# Design review: a nanobody against a plasmid stabilization protein

The target was a plasmid stabilization system protein, or possibly one domain of it, from the Bacteroidota/Chlorobiota group. The site spanned a helical surface and neighbouring strands, mixing hydrophobic and charged side chains.

Target sequence: MNFSIVWSEFAESQLDEIYDYYCGEVGKEFAAKFVKGIINEPNKLLTTPFIGQEEELLKGRKIQYRYLVYKNYKLIYSVDLDNGLIRIADVFDTRQNPPKIRRNK

Starting nanobody, numbered sequentially along its 118 residues: ELQLVESGGGLVQAGGSLTVSCAASGFTLSRYTMGWSRQAPGKERELVAYIANDGTINYEDTVKGRFTISRDNAKNTLYLQMNSLKPEDTAMYYCARLIERILVPIYWGQGTQVTVSG

Predicted structure:
């Protein structure tokens, strides 16, 4: 099965926020490299889509969510077998209050 | 579903010209910042040109004056016209949709090979 990666608009907006954060904390060069690392992390899912752990705080939803970890961020995703897609739903800062992960509807 | 399909690559002599194109589907190309990246053997992929949704165009210094990025909104197609080609322009060329403020590719196609002999 060949998969493609699709980012939700919400996940893309989180990348913008992460970029802004690291621009302020470190600088533009570091921020760009950091976000590039996040963007590249899901590539491992193209061959092993279920390797991520199931996200316990999102259990009970219609869609089963899983995650990968990049530094202090969870990349929340789901596998759409019917369409052959890996859908990135959120990029969540694990330093925040865990229940805030439910903000991704 | 979002798809980018590059075409038009090939073998060309140094000093020659070639145009590569990218057909986009699943989204309206003109609403996003679009660009061309290339990856030469043994090198990292680099952004060589982009066109923003507002029409702003930018080129990497080594291609400025030789390459022209453009789009055809009616065909939902992005183009890269490459003139005065050099052997160092030999690379796989990828069409990409960029995150607007960051200018980092988030989607790209399978690429089209451009080989410059001489």

All complexes described here were computed, and every binding outcome is a prediction rather than a measurement.

The starting nanobody engaged mainly through its CDR3 loop. Its Arg97 and Arg101 formed salt bridges with target Glu12 and Asp20, while its Ile99, Ile102 and Val104 rested on target Leu15, Tyr19 and Lys36, respectively. Binder Ile106 and Tyr107 both lay against target Trp7.

## R97S and Y107T

The R97S/Y107T mutant behaved as a poorer predicted binder than the start, which remained the working design. Serine removed the charge that had paired with target Glu12. Threonine removed a tyrosine that had covered target Val6 and Trp7 and hydrogen-bonded to the latter's backbone. Either loss could have mattered, but the mutant had no reliable pose to inspect.

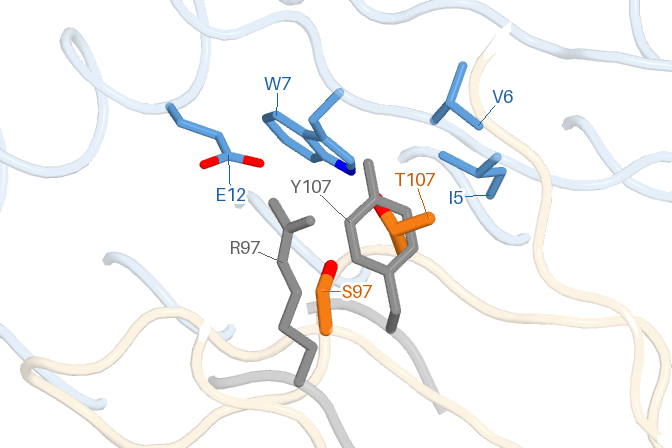
R97S and Y107T near target Val6, Trp7 and Glu12, with old side chains gray, new ones orange and target residues blue. Dashes in these pictures mark polar contacts in a single prediction; the discussion ignores those that don't recur across predictions.

## I106L and Y107H

Next came I106L with Y107H, which helped predicted binding. Leucine kept the contacts with target Trp7 and Glu12 and also reached Ile39, perhaps because its branching fitted better. Histidine preserved tyrosine's packing and backbone hydrogen bond, although binder Ile99 lost touch with target Leu15. Both changes entered the working design.

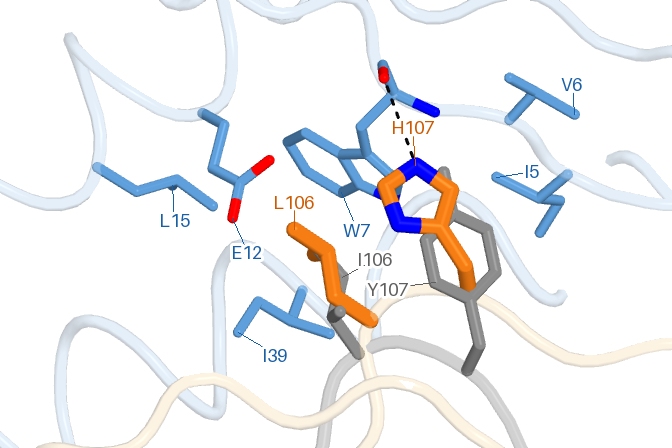
I106L and Y107H beside target Val6, Trp7, Glu12 and Ile39.

## V104G and L106F

Grafting V104G and L106F onto the working design greatly loosened its predicted grip. Binder Val104 had leaned on target Lys36 and Ile39, and glycine offered no side chain in its place. Phenylalanine may also have crowded the space by target Trp7, though no dependable placement emerged to show this.

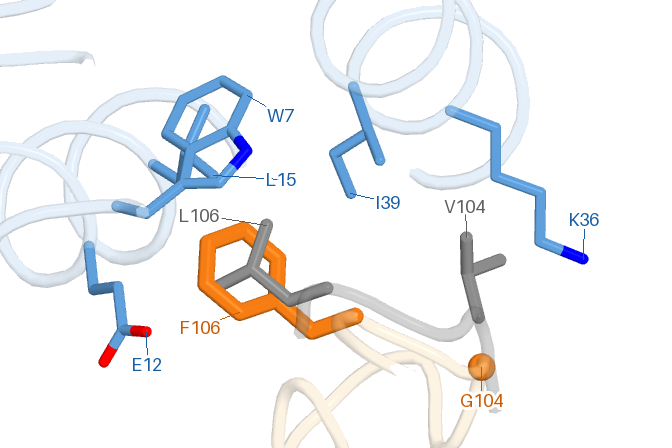
V104G and L106F with target Trp7, Lys36 and Ile39.

## L103I and H107Y

For L103I with H107Y, the prediction was weaker binding than the working design. Binder Leu103 had made no consistent contact, and tyrosine at 107 had earlier made the same contacts as histidine. With the new pose uncertain, the contacts did not explain the decline.

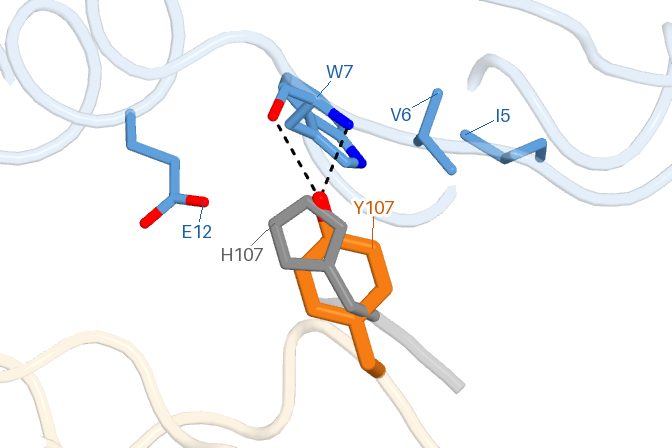
H107Y near target Ile5, Val6, Trp7 and Glu12.

## I102L and H107F

Owing to I102L and H107F, the modelled complex weakened sharply. Binder Ile102 had nestled among target Tyr19, Ala32 and Val35, a fit that may have depended on its branching. Phenylalanine kept a ring at 107 but lacked histidine's polar nitrogens. The mutant could not be placed reliably, and neither change could be singled out.

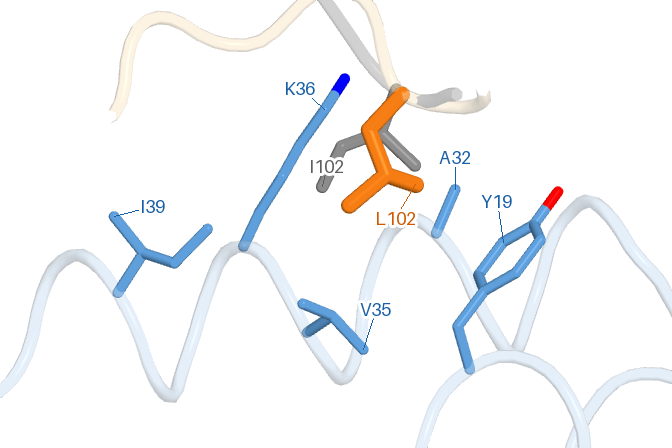
I102L among target Tyr19, Ala32 and Val35.

## L106I and H107W

The L106I/H107W mutant behaved as a compromised binder in the prediction. It restored the isoleucine that had not reached target Ile39 in the starting design and introduced a much larger ring where histidine had met target Val6 and Trp7. Crowding was plausible, but the binding geometry was unresolved.

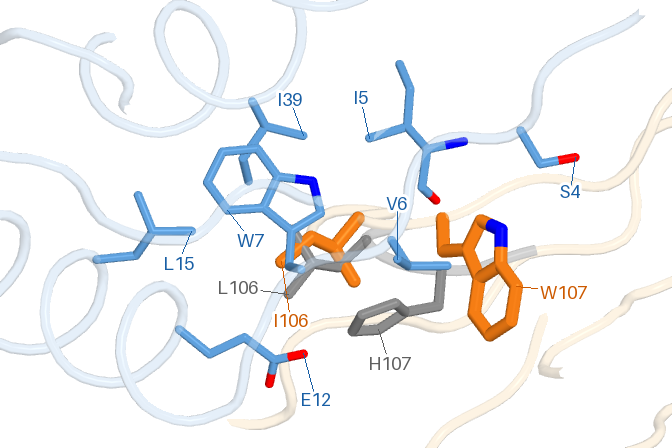
L106I and H107W beside target Val6, Trp7 and Ile39.

## R101N and L106Y

Then came R101N with L106Y, which badly hurt predicted binding. Binder Arg101 had lain against target Tyr19 and paired with Asp20, a salt bridge that neutral asparagine could not make. Tyrosine at 106 may have been too bulky for leucine's place. No trustworthy pose was obtained.

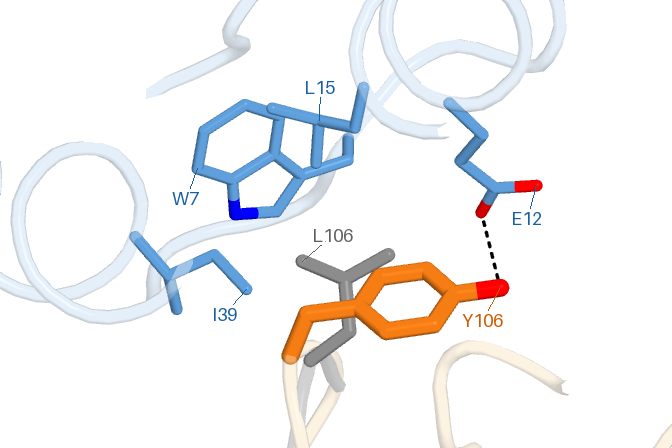
L106Y with target Trp7, Glu12, Leu15 and Ile39.

## R101Q and L106V

Adding R101Q and L106V to the working design loosened its computed grip severely. Glutamine was longer than asparagine but still offered no charge to target Asp20, while valine may have been too short to span target Trp7 and Ile39. The mutant's own contacts remained uncertain.

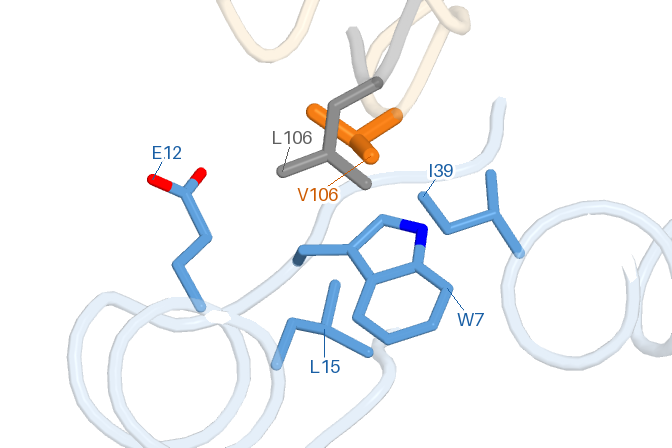
L106V near target Trp7, Glu12, Leu15 and Ile39.

## R101L and L106G

The predicted result for R101L with L106G was weakened binding. The pair removed both the charge facing target Asp20 and the side chain touching target Trp7 and Ile39, and gave no convincing pose. The contacts did not explain why this cost less than the milder R101Q/L106V pair.

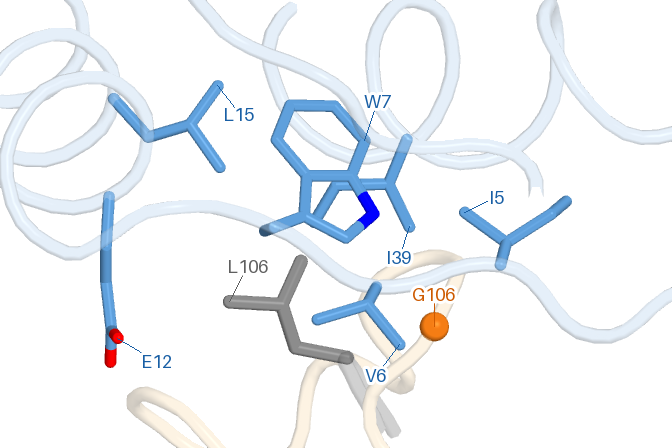
L106G, laid onto the working design's pose, near target Trp7, Glu12 and Ile39.

## I99F and R101K

With I99F and R101K, the modelled complex strengthened greatly. Binder Ile99 had touched only target Ile39, whereas phenylalanine reached Leu15, Asp16 and Val35 as well. Lysine kept arginine's contacts with target Tyr19 and Asp20 and added a salt bridge to Asp16. Fuller hydrophobic packing and better charge pairing may both have contributed, but their shares were not separated.

Elsewhere, binder Ile102 gained contact with target Lys36, and binder His107 exchanged its hydrogen bond to the target Trp7 backbone for one to Glu12. Both changes joined I106L and Y107H in the working design.

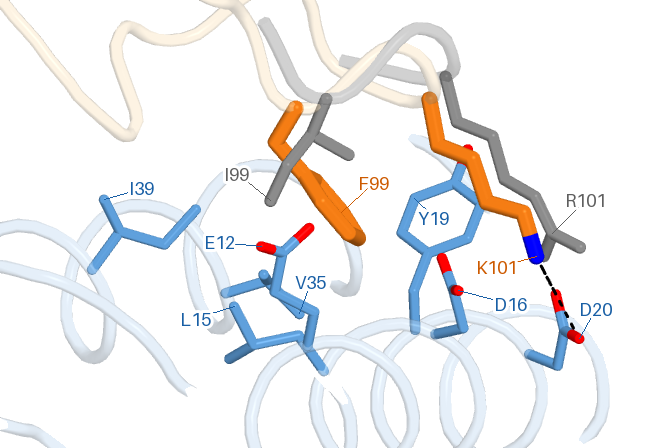
I99F and R101K among target Leu15, Asp16, Tyr19, Asp20, Val35 and Ile39.

## F99V and H107K

The F99V/H107K mutant behaved as a much poorer predicted binder than the new working design. Valine probably could not stretch from target Leu15 to Val35 as phenylalanine had, and flexible lysine lacked the ring that had rested on target Val6 and Trp7. Without a credible pose, both explanations stayed tentative.

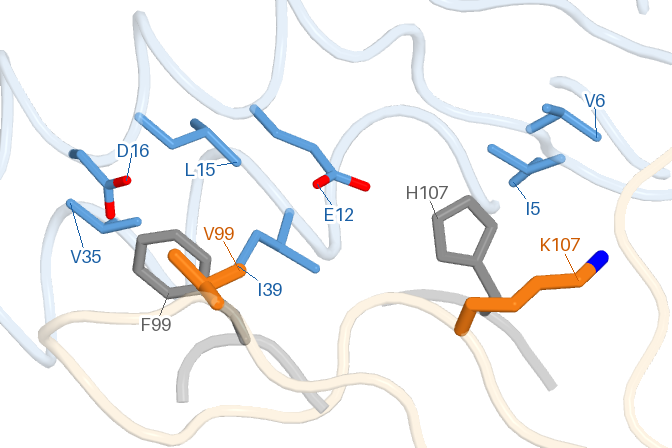
F99V and H107K with target Val6, Glu12, Leu15 and Val35.

## R97K and L106R

R97K with L106R followed, and it hurt predicted binding heavily. Lysine retained the charge facing target Glu12, though with less reach. Arginine brought a long, charged group to leucine's place by target Trp7 and Ile39, a likely mismatch despite the nearby Glu12. The mutant's placement was unclear.

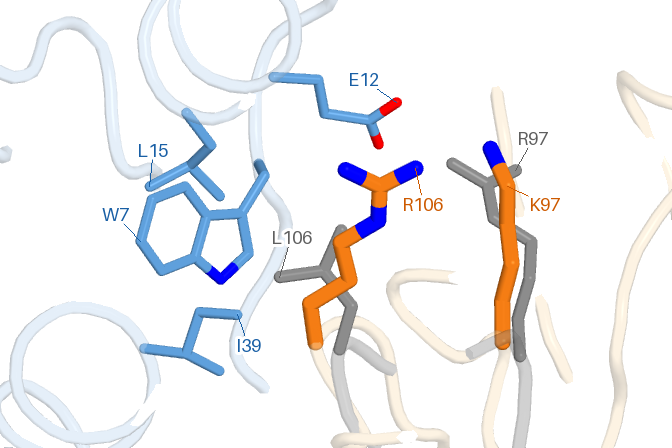
R97K and L106R beside target Trp7, Glu12 and Ile39.

## R97H and F99W

Grafting R97H and F99W onto the working design loosened its expected grip sharply. Histidine only grazed target Glu12, losing the salt bridge. Tryptophan spread across target Glu12, Leu15, Tyr19, Val35 and Ile39 and hydrogen-bonded to Asp16, and binder Arg31 gained a salt bridge to target Glu9.

However, binder Lys101 now merely touched target Asp16 without a salt bridge, and binder Ile102 and His107 lost their packing against target Val35 and Trp7, respectively. The larger ring may have won its contacts at its neighbours' expense.

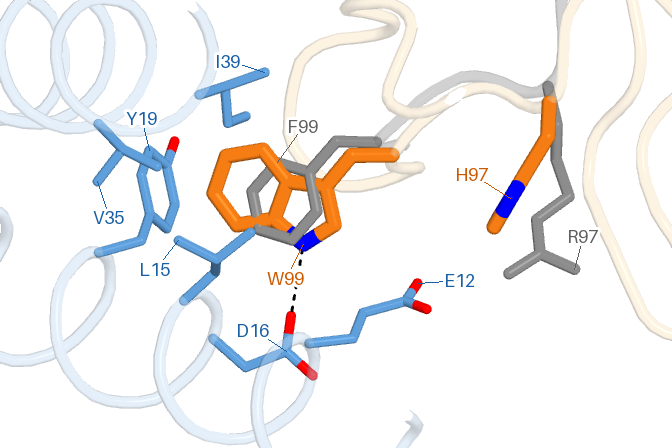
R97H and F99W among target Glu12, Leu15, Asp16, Tyr19 and Val35.

## F99L and L106K

For F99L with L106K, the prediction was far weaker binding. Leucine kept position 99 hydrophobic but offered the target helices less surface, while lysine introduced a charge where leucine had met target Trp7 and Ile39. Burying that charge could have been costly, though the model settled on no firm pose.

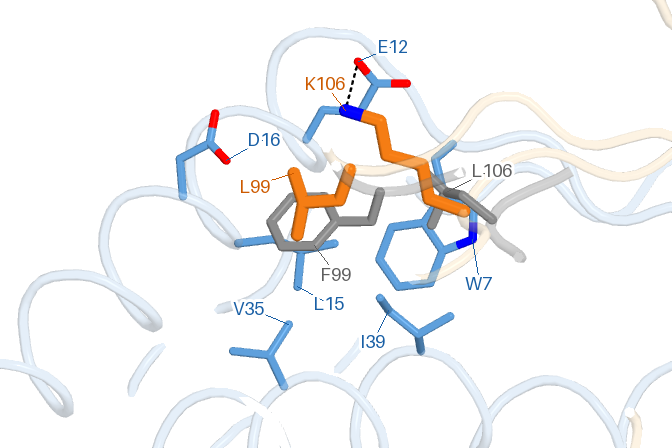
F99L and L106K near target Trp7, Leu15, Val35 and Ile39.

## P105G and L106I

After P105G and L106I, the modelled complex stayed about as strong as before. Glycine brushed target Ile39 just as proline had, and isoleucine held target Glu12 and Ile39 while losing Trp7. This suggested that the proline was dispensable and isoleucine tolerable in this setting. Neither change was carried forward.

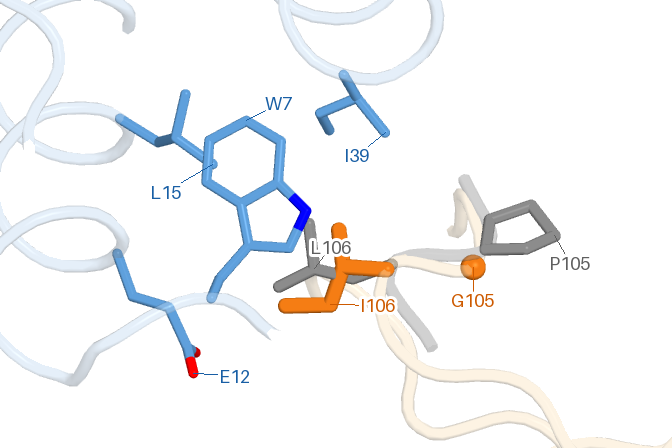
P105G and L106I with target Trp7, Glu12 and Ile39.

## F99H and V104A

The F99H/V104A mutant behaved as a weaker predicted binder. Histidine kept target Ile39 and hydrogen-bonded to Asp16 but lost Leu15 and Val35, and binder Lys101 lost its salt bridge to target Asp16. Alanine retained valine's contacts with target Lys36 and Ile39. A new backbone hydrogen bond from binder Leu106 to target Trp7 apparently did not make up for the losses.

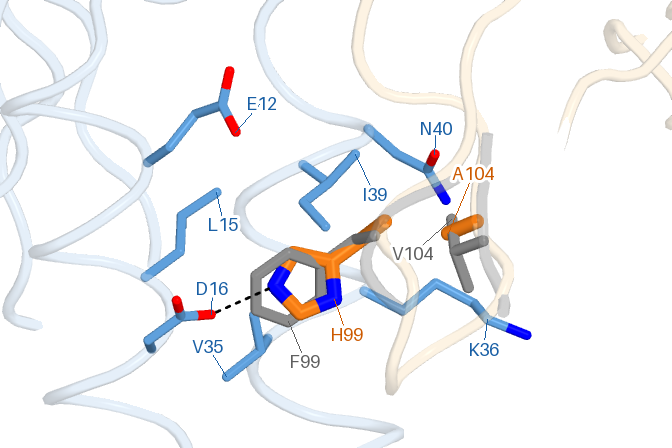
F99H and V104A beside target Leu15, Asp16, Val35, Lys36 and Ile39.

## R97G and F99N

Next came R97G with F99N, which greatly hurt predicted binding. Glycine gave up the salt bridge to target Glu12, and asparagine only skimmed target Leu15, Asp16 and Ile39. Binder Lys101 touched target Asp16 but no longer formed a salt bridge with it. These losses seemed to outweigh the backbone hydrogen bond that again appeared between binder Leu106 and target Trp7.

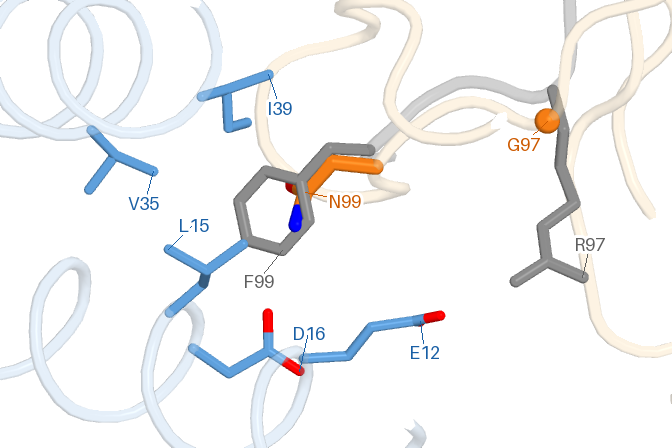
R97G and F99N near target Glu12, Leu15, Asp16 and Ile39.

## The final design and what the target favored

The best design carried I99F, R101K, I106L and Y107H. It was predicted to bind far better than the start, with moderate confidence in its modelled interface.

Final sequence: ELQLVESGGGLVQAGGSLTVSCAASGFTLSRYTMGWSRQAPGKERELVAYIANDGTINYEDTVKGRFTISRDNAKNTLYLQMNSLKPEDTAMYYCARLFEKILVPLHWGQGTQVTVSG

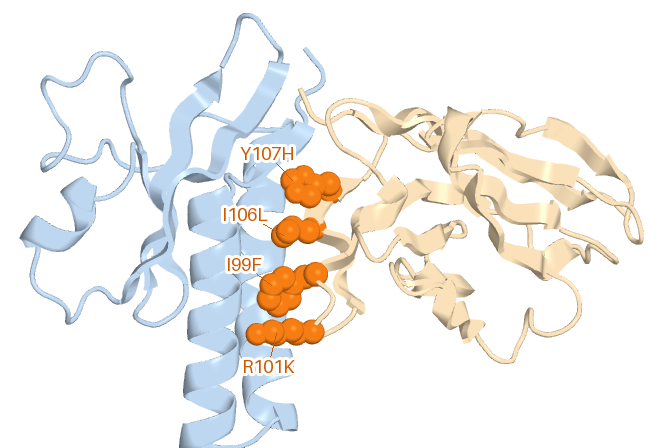
The whole final complex, with the target pale blue, the binder pale orange and the side chains changed from the start as orange spheres.

CDR3 carried most of the interface. The binder's framework added untested contacts, from Glu1 to target Leu85 and Arg87 and from Trp108 to target Asn43. Because changes always came in pairs, preferences at single positions remained inferences.

The predictions favored a hydrophobic centre on the binder: phenylalanine at 99 against target Leu15, Val35 and Ile39, supported by binder Ile102, Val104 and leucine, or possibly isoleucine, at 106. Around it they favored positive charges, with arginine at 97 facing target Glu12 and lysine at 101 facing target Asp16 and Asp20, plus histidine at 107 against target Val6 and Trp7. They disfavored mutants that removed those charges, replaced that histidine, made position 99 smaller, larger or more polar, or put an aromatic, charged or very small residue at 106.